# Side-chain swaps in a minibinder against orotidine 5'-phosphate decarboxylase

A helical tyrosine, offering both an aromatic face and a polar hydroxyl, was the landmark of this site on orotidine 5'-phosphate decarboxylase from Latilactobacillus sakei subsp. sakei. A 64-residue minibinder lay across the site with two helices. All structures and outcomes were computed from modelled interfaces, and none was measured.

Target sequence: MTNPVIIALDFPNWQKTDQFLQQFPKDEALFVKIGMELFYQEGPQLIKTLKARDYRIFLDLKLYDIPNTVQSAMTVIGQLGVDYTTIHAAGGQTMLQAGAAGLKAGAKQANVKPAKLLAITQLTSTNEAQMQQEQLVSVSLPESVAHYAQLAQQSDCDGVICSAQEITTIKSKTATDFLCVTPGIRPATSQNNDQKRAVTPLEAAQMHSNGIVVGRPITQASDPYQAYQAIKSEWESFK

Starting binder: GSSSSDDDEDDEEFDAEMERKFKEHLERYRASSGGADADDEENWAKLWAILFAKARAWRKYRNS

Predicted starting complex, target first:
Amino acid sequence: MTNPVIIALDFPNWQKTDQFLQQFPKDEALFVKIGMELFYQEGPQLIKTLKARDYRIFLDLKLYDIPNTVQSAMTVIGQLGVDYTTIHAAGGQTMLQAGAAGLKAGAKQANVKPAKLLAITQLTSTNEAQMQQEQLVSVSLPESVAHYAQLAQQSDCDGVICSAQEITTIKSKTATDFLCVTPGIRPATSQNNDQKRAVTPLEAAQMHSNGIVVGRPITQASDPYQAYQAIKSEWESFK
Amino acid sequence: GSSSSDDDEDDEEFDAEMERKFKEHLERYRASSGGADADDEENWAKLWAILFAKARAWRKYRNS
């Protein structure tokens, strides 16, 4: 089982995205993340183009709506044949199960492999005080995150998006094959002094993350392929 | 003109662009899916409604 390094393609359009991807060897099979803004701009053609390059795709749309709407939307996403996609755990069991069902139905209709469904627990921008005061959640942040992970697993999700610091707690309360995919990973050489220190690829591996998402340390590097190779090597250095 | 008049014209232009993108992306989705047409448009419309609401809110944030 290969735990991926996922490159966040935070570009405004296909032209910028393609210019970036041209800096990688043609035969390098990448795993890339597409957010709402790029997908909104480029639509299904972007997915078709990336699949034709044999890339794996994380379509990160974070769906949150009434269950019937999420089921319909996930049917489309399932038909696109992406590898990972996201849903908000806060939507509750009925919405999560509807999303999982739609995703599987769409994949079956298109005769493709169904995507892994990853739940958002708490956004990384939310600290404990904000969660307790603004969401009226009376438990600690780690307890809330663990509860959402358990709810997601019980609701047909395949894993969660979580910070590295949350992995141990989540894995202690979920099945062995439940995925923890970790965004916001930066190597030591690209840490931002004005921001909270981000977890490195090695640290994420030591915490048993099932995949890391890396953005600007690769997309803004002078040599993106070399930056990607260094990050992948560091990530894979822990057995 | 006034800034409120300019804002209304920008909103109409944004909404018109959104409708064009909806139709364009729907046609490309149908072409790539190889699937039946039965519920495809309704399902796409549900996904697009989610995306449209997010894009409209984000545009107002960016322009503020």

Binder helix 1 ran along target residues Tyr40 to Pro44. Helix 2 set Leu47, Ile50 and Leu51 against a hydrophobic patch that included target Phe39, Leu61, Leu63 and Val76. Each step applied several swaps to the working design, the best one found up to that point.

## Step 1: S32E/L51T/K54W/W58R

The calculation strongly disfavored S32E/L51T/K54W/W58R, and the swaps were dropped. Binder Leu51 had rested on target Phe39 and Leu61, while binder Lys54 had hydrogen-bonded to the backbone of target Leu61 and Lys62. The variant could not be placed reliably. Threonine offers less nonpolar surface and tryptophan lacks lysine's flexible reach, so either may have contributed.

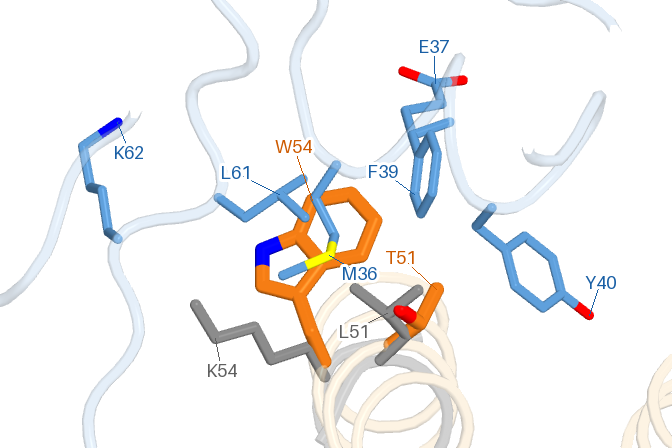
L51T and K54W near target Met36, Phe39, Leu61 and Lys62, with old side chains in gray, new ones in orange and target residues in blue. Each close-up shows one of several predicted models, with close polar atoms joined by dashes; the discussion ignores those that don't recur across predictions.

## Step 2: Y29W/N43M/L47W/L51F

Y29W/N43M/L47W/L51F was far inferior by the score and was not kept. Binder Leu47 had nestled among target Phe39, Ala73, Val76 and Ile77, and binder Asn43 had hydrogen-bonded to target Ser72. Larger rings may have crowded the patch, and methionine is a poor hydrogen-bond partner, but no dependable structure emerged to confirm either idea.

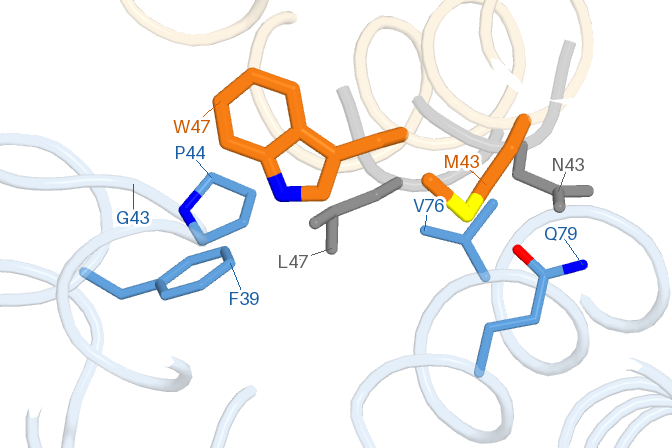
L47W and N43M with target Phe39, Pro44, Val76 and Gln79, the old binder overlaid on the new pose.

## Step 3: H25N/W44F/K54R

H25N/W44F/K54R was disfavored, leaving the working design unchanged. Binder His25 had hydrogen-bonded to the backbone of target Tyr40 and Gln41, whereas the smaller Asn25 only grazed that stretch. Binder Phe44 still met target Pro44 and Val76, and Arg54 preserved the lysine's backbone bonds. The looser fit at position 25 was one possible cause, although contacts also shifted elsewhere.

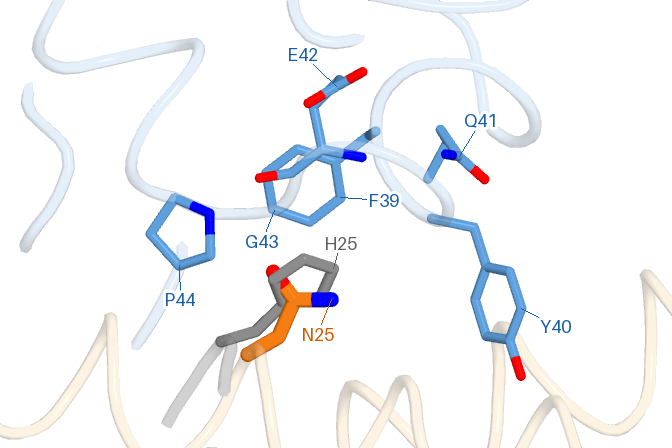
H25N beside target residues Phe39 through Pro44.

## Step 4: S32F/W44L/K54M

By the score, S32F/W44L/K54M was inferior, and it was set aside. Its binding geometry was uncertain. Methionine could not have donated the hydrogen bonds of binder Lys54, and leucine would probably have covered less of target Pro44 and Val76 than binder Trp44 had.

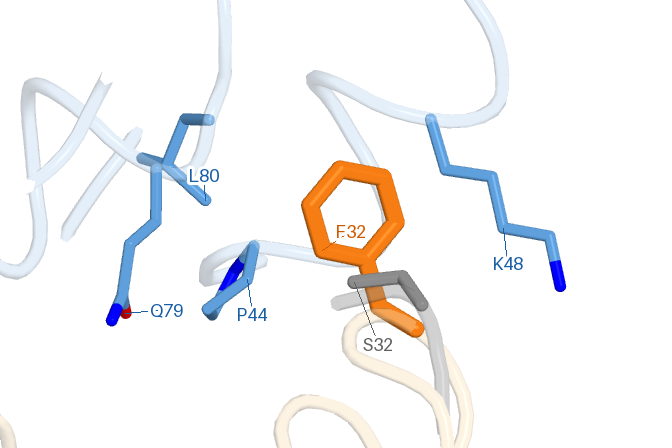
S32F with target Pro44, Lys48, Gln79 and Leu80.

## Step 5: K21Q/H25V/L47I/W48F

K21Q/H25V/L47I/W48F was heavily disfavored and discarded. No trustworthy pose was found. Valine lacks the polar atoms with which binder His25 had engaged the target backbone, and isoleucine, which branches closer to the main chain, may have fitted poorly against target Phe39 and Val76. The other swaps altered binder residues that had touched target Tyr40.

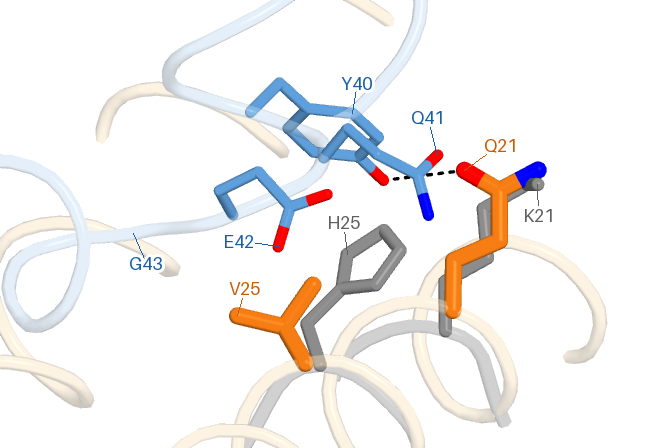
H25V and K21Q with target Tyr40 through Gly43, the old binder superimposed on the new pose.

## Step 6: K21Y/H25N/D39Q/K54R

The calculation disfavored K21Y/H25N/D39Q/K54R, so the starting sequence remained the working design. Binder Tyr21 leaned on target Gln41 but lost the lysine's hydrogen bond to it and its contact with Tyr40. Binder Asn25 again made only glancing contact, Gln39 stayed clear of the target, and Arg54 kept the lysine's partners. Losses on helix 1 may have outweighed new hydrogen bonds from binder Met18 and Trp48 to target Tyr40.

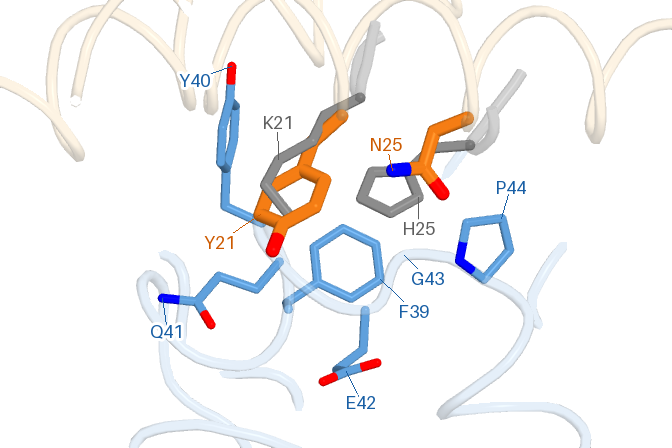
H25N and K21Y alongside target Phe39 through Pro44.

## Step 7: W48M/W58R

W48M/W58R was superior by the score and became the working design. Binder Trp58 had merely lain against target Glu37, whereas Arg58 formed a salt bridge with that carboxylate and also touched target Met36. Binder Met48 gave up the tryptophan's steady contact with target Tyr40, while binder Phe22 settled onto target Phe39, Tyr40 and Pro44. The gain could have come from charge pairing, repacking or both.

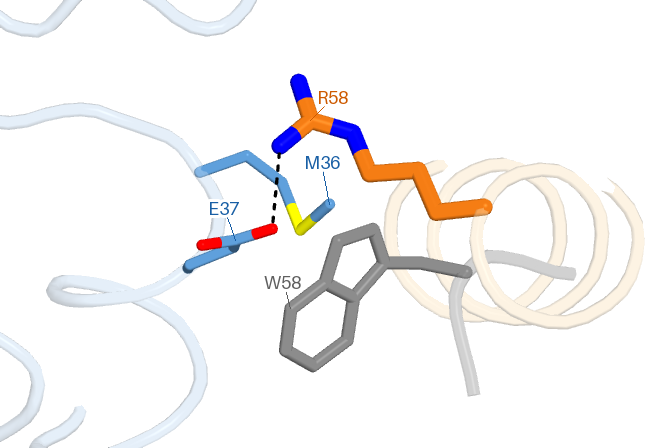
W58R with target Met36 and Glu37.

## Step 8: K21Y/Y29F/N43D

K21Y/Y29F/N43D proved far inferior to the new working design and was rejected. Binder Lys21 and Asn43 had hydrogen-bonded to target Gln41 and Ser72, respectively, and binder Tyr29 had contacted target Pro44 and Leu80. The new contacts could not be resolved. One plausible cost was burying a charged aspartate where a neutral amide had been.

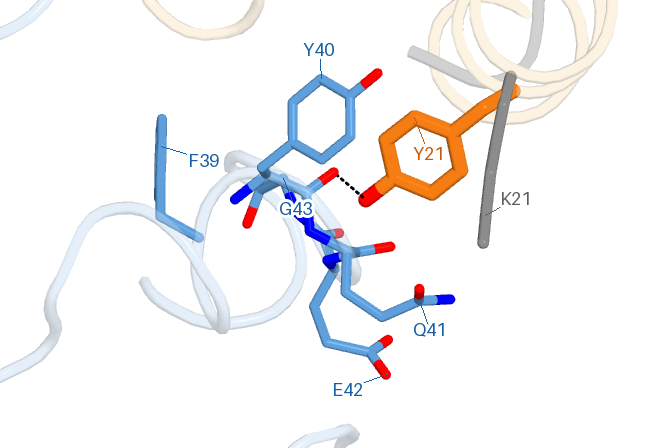
K21Y near target Phe39 through Gly43.

## Step 9: E13K/E17R/R28A

The calculation was essentially indifferent to E13K/E17R/R28A, and the working design stood. All three binder positions were peripheral: Lys13 had no steady partner, Arg17 brushed target Gln41, and Ala28 lost a faint contact with target Gln45. Binder Phe22 withdrew from target Tyr40 as binder Met18 and Lys21 gained interactions with it, changes that may have offset one another.

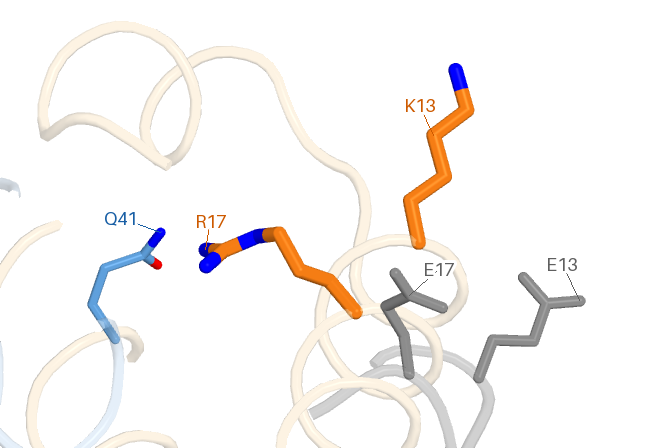
E17R and E13K with target Gln41.

## Step 10: K21L/E24K/H25N/K54M

K21L/E24K/H25N/K54M was disfavored and not carried forward. Binder Leu21 lay against target Tyr40 and Gln41, and binder Asn25 bonded to the Tyr40 backbone. Binder Met54, however, scarcely reached target Met36, Leu61 and Lys62, and the lysine's backbone hydrogen bonds were gone. That loss was a likely contributor, though it was not tested alone.

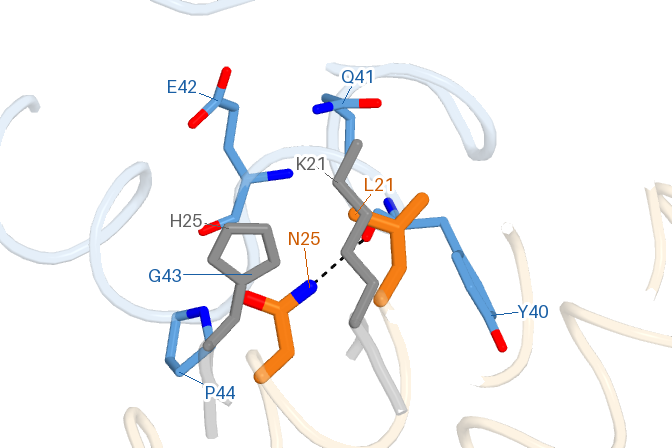
H25N and K21L beside target Tyr40 through Pro44.

## Step 11: E24K/H25N/A49G

The calculation favored E24K/H25N/A49G, and all three swaps entered the working design. Binder Asn25 retained a hydrogen bond to the backbone of target Gln41 and contact with Glu42, only part of what histidine had provided. Neither binder Lys24 nor Gly49 held a steady target contact. The contacts did not explain the gain, but the result cautioned against blaming H25N alone for earlier losses.

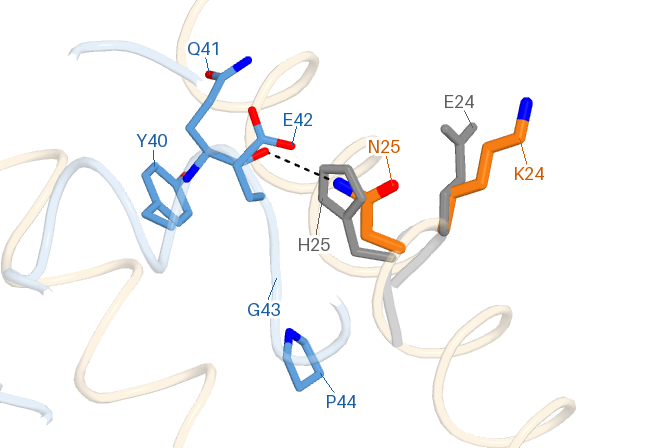
H25N and E24K with target Tyr40 through Pro44.

## Step 12: K21L/S32L/K54R

K21L/S32L/K54R was slightly superior by the score and was adopted. Binder Leu21 covered target Tyr40 and Gln41, where lysine had by then made little contact. Binder Leu32 traded serine's hydrogen bonds to target Lys48 for packing against Pro44 and Lys48. Binder Arg54 kept the backbone bond to target Leu61, though not to Lys62. The added nonpolar contact may have helped, tempered by binder Phe22 leaving target Phe39 and Tyr40.

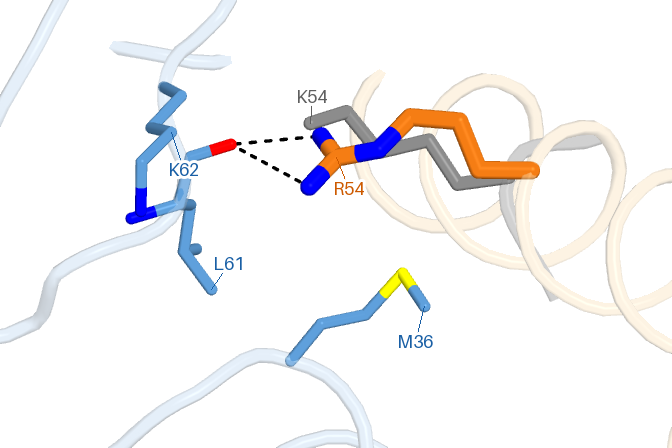
K54R with target Met36, Leu61 and Lys62.

## Step 13: S5P/E13K/D40E

S5P/E13K/D40E came out inferior, and the working design was retained. The longer binder Glu40 reached target Gln79 with a hydrogen bond, while binder Pro5 and Lys13 had no stable target contacts. Binder Asn25, Arg28 and Tyr29 lost their packing against target Pro44, Gln45 and Gln79, respectively. Those losses may have outweighed the new polar interactions, which included a salt bridge from binder Arg28 to target Glu42.

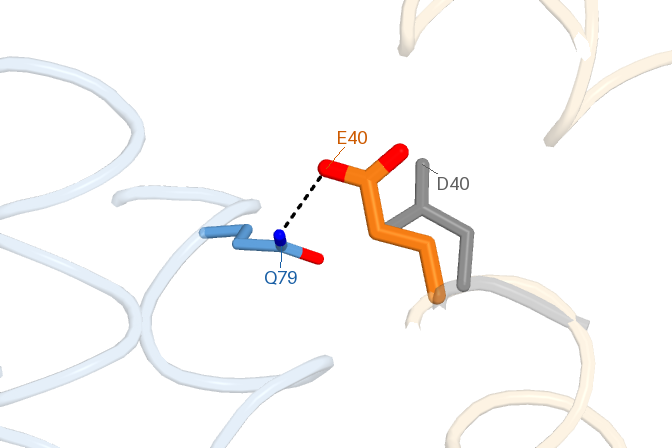
D40E with target Gln79.

## Step 14: E17R/A31E/D37T/W44F

E17R/A31E/D37T/W44F was favored by the calculation and carried forward. Binder Phe44 remained on target Pro44 and Val76 but lost tryptophan's contact with Phe39, and the other swapped residues made little or no target contact. Elsewhere, the backbone of binder Met18 bonded to target Tyr40, and binder Lys24 to the backbone of target Gln41, although binder Arg28 approached the like charge of target Lys48. A small reseating of helix 1 may have helped, but no single swap could be credited.

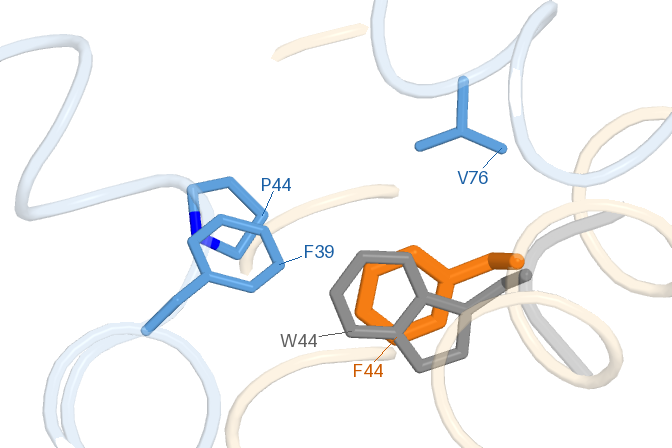
W44F with target Phe39, Pro44 and Val76.

## The resulting design

The design from step 14 was the best overall. It was far superior to the start by the score, and its interface was predicted with confidence. It carried E17R/K21L/E24K/H25N/A31E/S32L/D37T/W44F/W48M/A49G/K54R/W58R.

Final binder: GSSSSDDDEDDEEFDARMERLFKKNLERYRELSGGATADDEENFAKLMGILFARARARRKYRNS

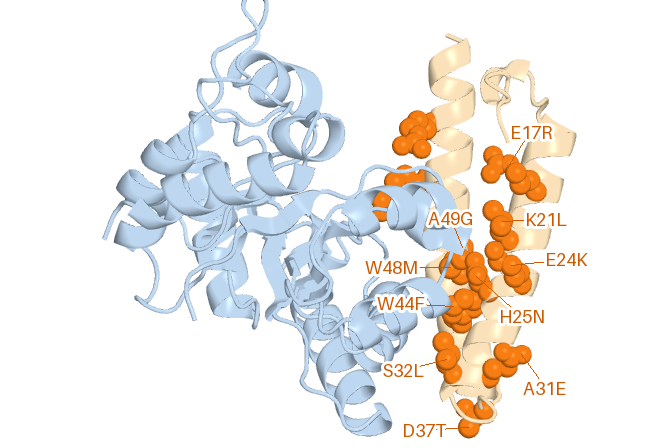
The final complex, with the target in pale blue, the binder in pale orange and side chains that differ from the start as orange spheres.

## What the predictions favored

The predictions favored an aliphatic core of binder Leu47, Ile50 and Leu51 on the patch around target Phe39, with neutral binder Asn43 hydrogen-bonding to target Ser72. Target Tyr40 was best surrounded by nonpolar side chains, here binder Met18, Leu21, Met48, Leu51 and Phe52. Target Pro44 accommodated aromatic rings at binder positions 29 and 44 and leucine at 32.

Exposed target backbone called for hydrogen-bond donors: histidine or asparagine at binder position 25 for target Tyr40 and Gln41, and lysine or arginine at 54 for target Leu61 and Lys62. Arginine suited binder position 58 beside target Met36 and Glu37, although only its Met36 contact persisted in the final model.

Every set that altered binder Asn43, Leu47 or Leu51 was strongly disfavored, and every set with valine at 25 or with methionine or tryptophan at 54 was also disfavored. Because swaps always came in groups, their individual effects remained inferences. On that evidence, the predictions favored leaving the leucine core and Asn43 intact and avoiding hydrophobic replacements for the donors that reached the target backbone.